# Mutating an antibody Fv against SH3BGRL

The target is the human adapter SH3BGRL: VIRVYIASSSGSTAIKKKQQDVLGFLEANKIGFEEKDIAANEENRKWMRENVPENSRPATGYPLPPQIFNESQYRGDYDAFFEARENNAVYAFLGLTAPPGSKEAEVQAKQQA

The starting Fv, with VH and VL each numbered sequentially: VH: EVQLVESGAEVKKPGSSVKVSCKASGGTFSSYAISWVRQAPGQGPEWMGGIIPILGIAKYAPKFQGRVTITADDFAGTVYMELSSLRSEDTAMYYCARDEYWGSGMDVWGKGTTVTVSS VL: QSVLTQPPSVSAAPGQKVTISCSGSSSNIGNNYVSWYQQLPGTAPKLLIYDNNKRPSGIPDRFSGSKSGTSATLGITGLQTGDEANYYCGTWDSSLNAYVVFGGGTKLTVL

Folding the sequences together gives this model.
């Protein structure tokens, strides 16, 4: 299952928009997911810090939401998600199989020729 | 290099409140937690609470719950700590400190500011 | 009393080694990262060890940290007179109202 770590209490407009963009995409495409709120639950905050890879953290400071996992496997942050969406590669980014007949499945078929 | 600067020393009467500020040189606090730690003369440090400004997450030590409020102005790069209902035992050096995660390590400390509660 | 227990003092001669212990519980040291601080007289604490055993840039490798169960240890080798200070452990306590706790401190004397 896809897990998206978010901060419900964030005062940052940028973080709020990034979180909504990820969650809205998942909802619109009927991709099952769980929200993990790091503001309401300290265990979620600790887990996210421990499981975002060192090379995917800012040079200093706390890794910022949204952070995207498939089960316990790290998939990326917002920038990685945005890049995947721009390249019609979101299902691959999430570690999922693109639905048959989807735009992503068609793009992947053409690129493998 | 980041430096943290607390507001100036304060002398207060019992029953009043004090509000101390902490400002980061060269920028905002962005992704960091900022903690407030006090230290009475001859004693060890005591964590009062902290805030992660960009996430809107504030936490307080049980001893200070209800008397301390920690807020941030992320655009100004400033964190505030307000301690109410002051008592003589609140006389201490007050530090702000930067931490990537609460309890993992406070890597930058201010020089501290003295709050004296005279009776 | 401090939630984290440290010996009040330790001493050793220059060039020798000391260890400073920090004892806690499963809700703090057992399940959370430990940090260590040096405080020279009249100064703010300075981070020596974070995440149990890592050193920040600029801290020499004669300072080391370890953790086992609910106890943590700071090791200092090659003692110098400039190491004379108070040393504090710190960690997150994840009981009912999760918060940061410090040990009561250990005064190191270099004789």
């Amino acid at each position: 299952v896809i897990r998206v770590y978010i901060a419900s209490s964030s005062g940052s407009t940028a973080i709020k928009k990034k979180q909504q963009d990820v969650l809205g995409f998942l909802e619109a495409n009927k991709i099952g997911f769980e929200e993990k709120d790091i503001a309401a639950n300290e265990e979620n905050r600790k887990w996210m810090r421990e499981n975002v890879p060192e090379n995917s953290r800012p040079a200093t400071g706390y890794p910022l939401p949204p952070q995207i996992f498939n089960e316990s496997q790290y998939r990326g942050d917002y920038d990685a998600f945005f890049e995947a969406r721009e390249n019609n590669a979101v299902y691959a980014f999430l570690g999922l199989t693109a639905p048959p007949g989807s735009k992503e499945a068609e793009v992947q078929a053409k690129q493998q020729a | 290099e980041v430096q943290l600067v607390e507001s100036g020393a304060e002398v207060k009467k019992p029953g009043s409140s004090v509000k101390v500020s902490c400002k980061a040189s060269g920028g905002t606090f962005s992704s960091y937690a900022i903690s407030w730690v006090r230290q009475a003369p001859g004693q060890g440090p005591e964590w009062m609470g902290g805030i992660i400004p960009i996430l809107g997450i504030a936490k307080y030590a049980p001893k200070f719950q209800g008397r301390v409020t920690i807020t941030a102005d992320d655009f100004a790069g400033t964190v505030y700590m307000e301690l109410s209902s002051l008592r003589s035992e609140d006389t201490a050096m007050y530090y702000c400190a930067r931490d990537e995660y609460w309890g993992s390590g406070m890597d930058v400390w201010g020089k501290g500011t003295t709050v004296t509660v005279s009776s | 009393q401090s939630v984290l227990t440290q010996p009040p003092s330790v001493s050793a001669a220059p060039g020798q080694k000391v260890t400073i212990s920090c004892s806690g519980s499963s809700s703090n040291i057992g399940n959370n990262y430990v940090s260590w601080y040096q405080q020279l007289p009249g100064t703010a604490p300075k981070l020596l060890i974070y995440d149990n055993n890592k050193r920040p840039s600029g801290i020499p490798d004669r300072f080391s940290g370890s953790k086992s169960g609910t106890s943590a240890t700071l090791g200092i080798t090659g003692l110098q007179t400039g190491d004379e200070a108070n040393y504090y452990c710190g960690t997150w306590d994840s009981s009912l109202n999760a918060y940061v706790v410090f040990g009561g401190g250990t005064k190191l004397t270099v004789l």

Every structure and outcome here reflects a computed view of the interface, not a laboratory measurement.

## Round 1: VL Asn31Asp, Asn97Ser, Tyr99Gly

Q: The backbone of VL Asn31 hydrogen-bonds to target Lys46, while VL Asn97 and Tyr99 make no lasting contact. With these mutations, would predicted binding be poorer?

A: No, about as good as before, and the parent stays. The variant's placement is too uncertain to explain why.

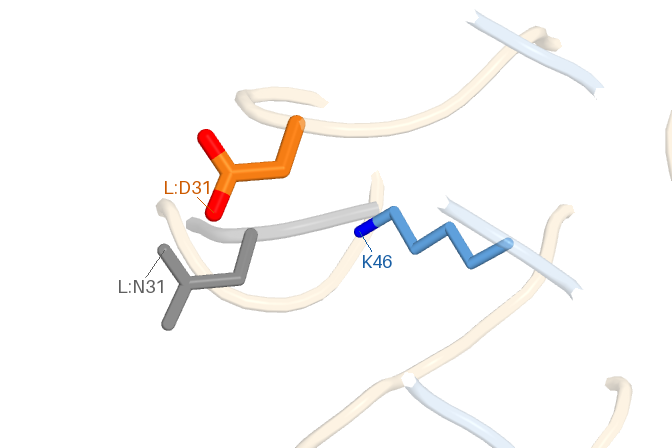
VL Asn31Asp near target Lys46, with the old side chain gray, the new orange and the target blue. Here and below, any dashes link polar atoms that lie close in one sampled model; the text follows the consensus of the predictions, so the two can differ.

## Round 2: VH Trp102Tyr; VL Asn97Ser, Tyr99Gly

Q: VH Trp102, in CDR-H3, grazes target Arg45. With tyrosine there, plus the same CDR-L3 pair, is predicted binding stronger or weaker?

A: Weaker. No reliable pose emerges, so blaming the smaller ring is only an inference.

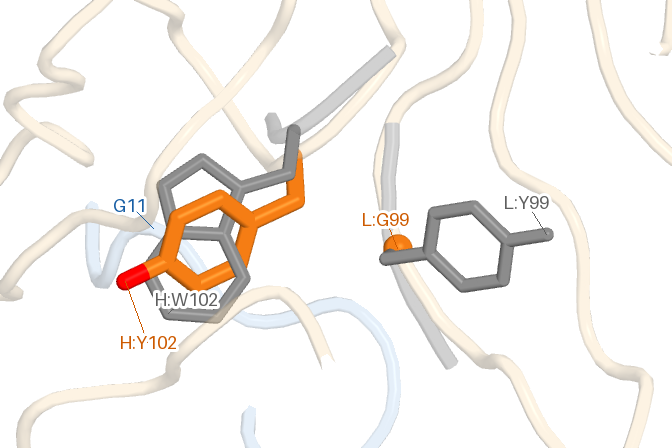
VH Trp102Tyr and VL Tyr99Gly with target Gly11, the old binder overlaid on the new pose.

## Round 3: VH Ser31Asn, Ser35His, Gly50Trp, Ile52Phe, Gly103Asp

Q: VH Ser31 hydrogen-bonds to the target's backbone at Thr60 and Tyr62, VH Ile52 brushes target Arg45, and the others lack steady contacts. Is the mutated Fv expected to bind better?

A: Yes, and it becomes the parent. VH Asp103 forms a salt bridge with target Arg49, and VH Phe52 rests against target Tyr62. VH Asn31 still bonds to the loop backbone, VH Trp50 skims target Arg45, and VH His35 finds no partner. Charge pairing and aromatic packing plausibly help, but no mutation is tested alone.

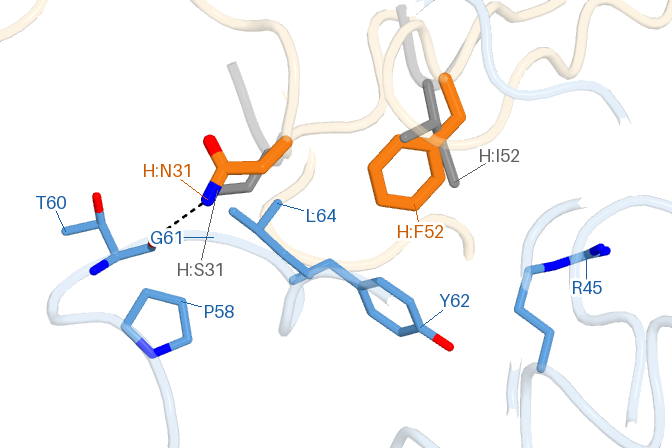
VH Ser31Asn and Ile52Phe with target Arg45, Thr60, Gly61 and Tyr62.

## Round 4: VH Ile57Glu, Glu100Ser, Asp103Gln

Q: VH Ile57 lies against target Ala39 and Arg45, VH Glu100 bonds to target Gly61's backbone, and VH Asp103 pairs with target Arg49. Would replacing them make a poorer predicted binder?

A: Yes, a far poorer one, with no dependable pose. Putting charge at a packing site, shortening a hydrogen-bonding side chain and neutralizing a salt bridge could each contribute.

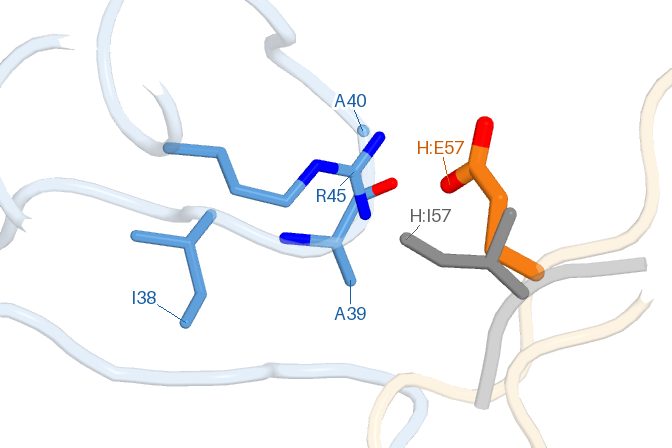
VH Ile57Glu beside target Ile38, Ala39, Ala40 and Arg45.

## Round 5: VH Trp102Ile; VL Tyr33His, Ala98Asn

Q: VH Trp102 now spans target Arg45, Lys46, Arg49 and Tyr62. VL Tyr33 engages target Arg49 and Glu50, and VL Ala98 just reaches target Glu42. Is this variant modelled as stronger or weaker?

A: Weaker. VH Ile102 keeps only target Tyr62, and VL His33 loses steady contact. VL Asn98 gains a hydrogen bond to target Glu42, apparently too little to offset losing the larger aromatics.

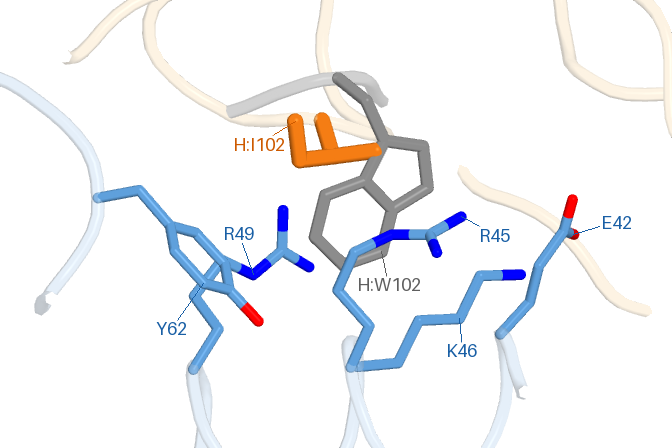
VH Trp102Ile among target Glu42, Arg45, Lys46, Arg49 and Tyr62.

## Round 6: VH His35Ser, Lys59Asp; VL Asn97Ser, Tyr99Gly

Q: None of these residues steadily touches the target. Does mutating them improve predicted binding?

A: Yes, and all are carried forward. They still lack steady contacts, but VL Trp92 gains a hydrogen bond to target Glu42, and VL Asn31 regains its bond to target Lys46. The effect may be indirect, through loop shape.

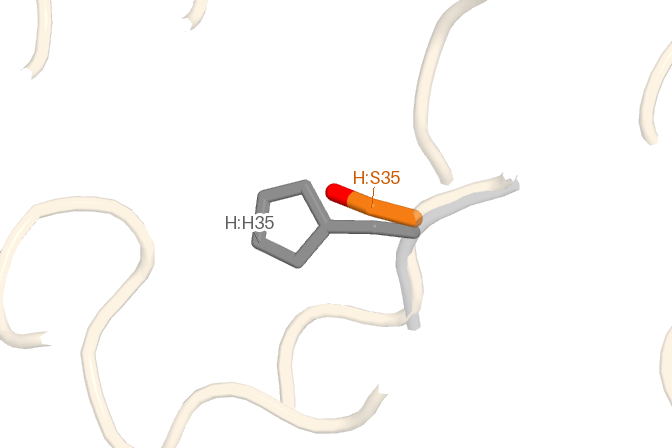
VH His35Ser, with no target residue near enough to draw.

## Round 7: VH Asn31Arg; VL Asn32His

Q: VH Asn31 bonds to the backbone of target Thr60 and Tyr62, while VL Asn32 grazes target Glu42 and Lys46. Suppose both are mutated: would predicted binding suffer?

A: Yes, greatly. VH Arg31 leans on target Pro58 and Leu64 without asparagine's side-chain hydrogen bonds. VL His32 meets target Lys46, while VH Trp102 loses target Lys46 and Arg49. These losses may explain the drop in this parent.

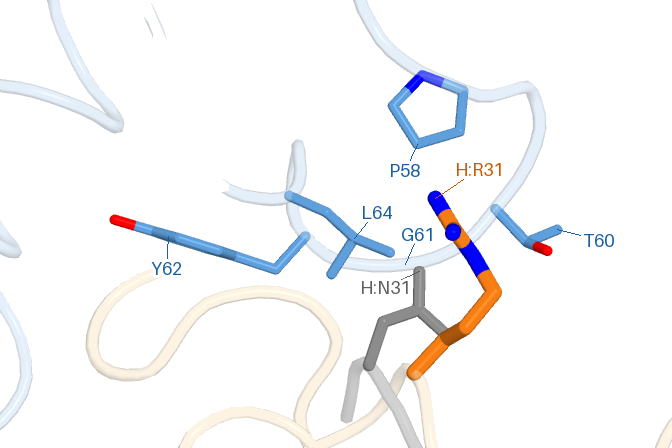
VH Asn31Arg with target Pro58, Thr60, Tyr62 and Leu64.

## Round 8: VH Ser35His, Asp59Lys, Gly105Ala

Q: Two reversions accompany an added methyl group in CDR-H3, all at positions without lasting contact. Is computed binding stronger or weaker?

A: Far weaker. The new residues gain no partners, while VH Leu55 loses packing against target Arg45 and Tyr62, and VH Glu100 against target Gly61. Alanine might restrict the loop, but the contacts do not identify a cause.

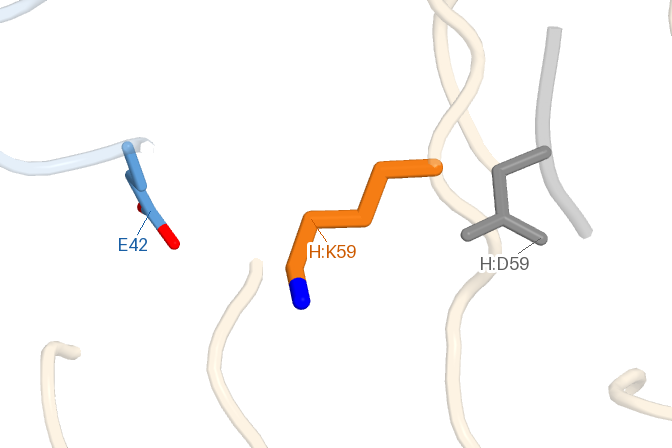
VH Asp59Lys near target Glu42.

## Round 9: VH Asn31Ser; VL Tyr33Lys

Q: VH Asn31 holds the target's Thr60–Tyr62 backbone. VL Tyr33 lies against target Arg49 and hydrogen-bonds to target Glu50. Do serine and lysine give better predicted binding?

A: No, far worse. VL Lys33 puts positive charge near target Arg49 and Arg57, making repulsion a likely contributor. VH Ser31 also lacks asparagine's side-chain bonds here, so the blame cannot be separated.

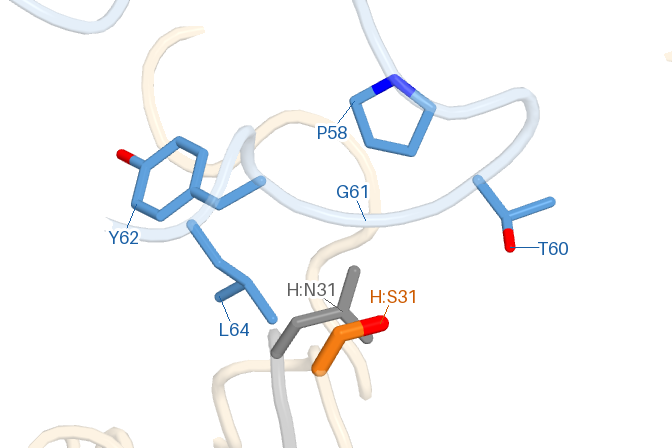
VH Asn31Ser with target Thr60, Gly61, Tyr62 and Leu64.

## Round 10: VH Asn31Arg, Ser35His, Asp59Lys; VL Asn32His

Q: Round 7's mutations join round 8's reversions. Of the outgoing residues, only VH Asn31 has firm contacts, with target Thr60–Tyr62. Would this be a poorer predicted binder?

A: No, a better one, and the new parent. VH Arg31 contacts only target Leu64, and VL His32 stays peripheral. VH Trp50 settles against target Arg45, VH Leu55 regains target Pro65, and VH Gly56's backbone bonds to target Ser9. Unlike in round 7, VH Trp102 keeps its contacts, suggesting that VH positions 35 and 59 alter how the other mutations are accommodated.

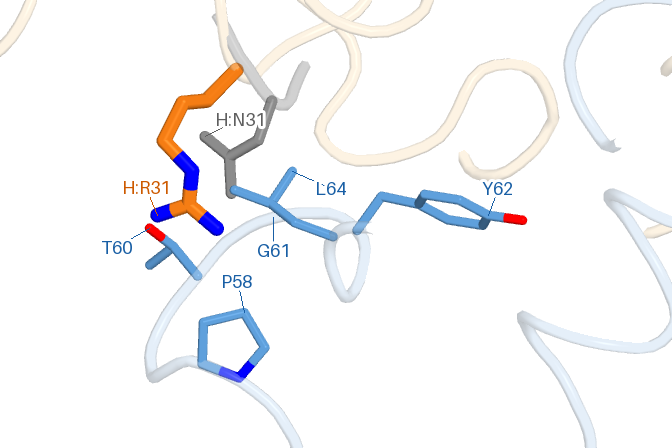
VH Asn31Arg beside target Pro58, Thr60, Tyr62 and Leu64.

## Round 11: VH Gly27Phe; VL Ser94Thr

Q: VH Gly27 has no steady partner, and VL Ser94 skims target Glu42. Do larger residues make predicted binding stronger or weaker?

A: Neither, and the parent stays. VH Phe27 finds no contact and VL Thr94 still only skims, so the extra bulk seems to go unused.

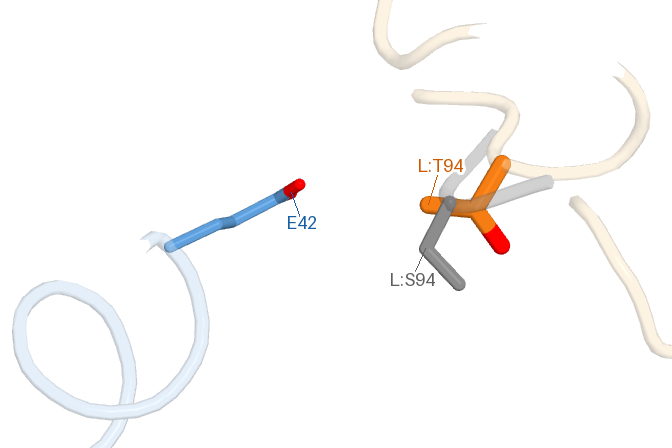
VL Ser94Thr near target Glu42.

## Round 12: VH Arg31Asn, Leu55Phe; VL His32Gln

Q: VH Leu55, in CDR-H2, nestles among target Ala7, Ile38, Tyr62 and Pro65. VH Arg31 touches target Leu64, and VL His32 brushes target Glu42 and Lys46. Do these mutations improve modelled binding?

A: No, it is far worse. Yet VH Phe55 keeps leucine's neighbors, VH Asn31 restores bonds to the target's loop, and VL Gln32 bonds to target Lys46. VH Gly56 loses its bond to target Ser9, hinting that the ring crowds this site.

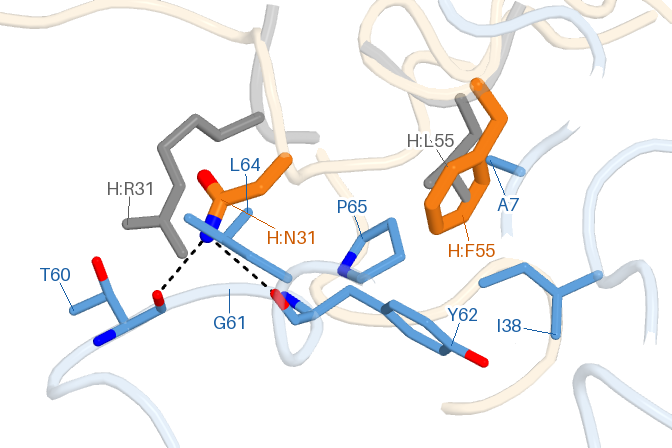
VH Leu55Phe and Arg31Asn with target Ala7, Ile38, Thr60, Tyr62 and Pro65.

## Round 13: VH Arg31Asn; VL His32Gln

Q: Suppose VH Leu55 stays, and only the residues beside target Leu64 and Lys46 change. Would predicted binding be poorer?

A: No, about as good, and the parent is kept. VH Asn31 bonds to target Thr60 and Tyr62, while VL Gln32 makes only glancing contact. This singles out VH Leu55Phe as the damaging addition in round 12.

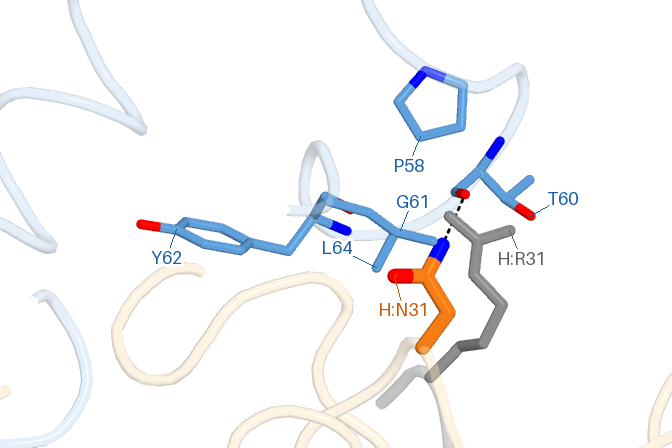
VH Arg31Asn with target Thr60, Gly61, Tyr62 and Leu64.

## Round 14: VH Trp102Tyr

Q: VH Trp102 covers target Arg45, Lys46, Arg49 and Tyr62. Is the tyrosine variant a stronger or weaker predicted binder?

A: Weaker. VH Tyr102 retains target Arg45 and Tyr62 and bonds to target Lys46's backbone, but loses packing against that lysine and target Arg49. Tryptophan's broader ring probably covers these long side chains better.

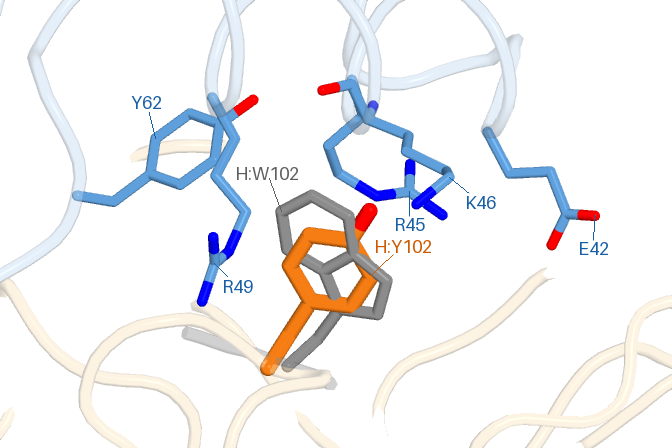
VH Trp102Tyr among target Glu42, Arg45, Lys46, Arg49 and Tyr62.

## What SH3BGRL wants from a binder

The best design comes from round 10 and is predicted to bind far better than the start, with moderate confidence in its interface. It carries VH Ser31Arg, Ser35His, Gly50Trp, Ile52Phe and Gly103Asp, with VL Asn32His, Asn97Ser and Tyr99Gly.

Its sequence: VH: EVQLVESGAEVKKPGSSVKVSCKASGGTFSRYAIHWVRQAPGQGPEWMGWIFPILGIAKYAPKFQGRVTITADDFAGTVYMELSSLRSEDTAMYYCARDEYWDSGMDVWGKGTTVTVSS VL: QSVLTQPPSVSAAPGQKVTISCSGSSSNIGNHYVSWYQQLPGTAPKLLIYDNNKRPSGIPDRFSGSKSGTSATLGITGLQTGDEANYYCGTWDSSLSAGVVFGGGTKLTVL

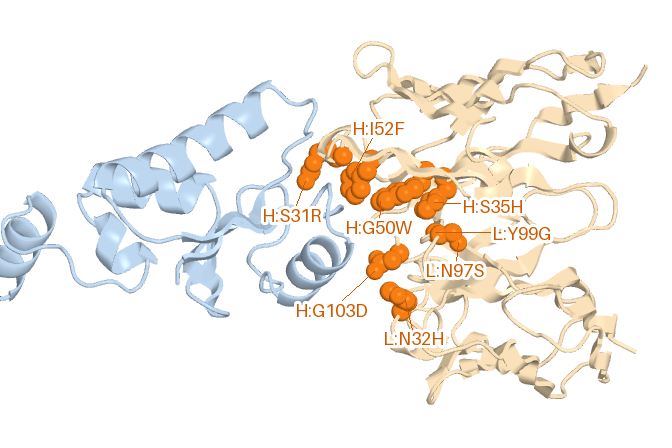
The final complex, target pale blue and binder pale orange, with side chains that differ from the start as orange spheres.

Along the target's Arg45–Arg49 helix, the predictions favor broad aromatics and acids: VH Trp102, VH Trp50 and VL Tyr33 for packing, with VH Asp103 and VL Asp51 pairing with target Arg49. Against the target's loops, they favor aromatic VH Phe52 and Tyr101, aliphatic VH Ile54, Leu55 and Ile57, and hydrogen bonding from VH Glu100. VH position 31 accepts asparagine or arginine, depending on the surrounding sequence.

They disfavor phenylalanine at VH 55 and smaller residues at VH 102. Less certainly, since these come with other mutations, they argue against lysine at VL 33, glutamate at VH 57, alanine at VH 105 and losing the acids at VH 100 and 103.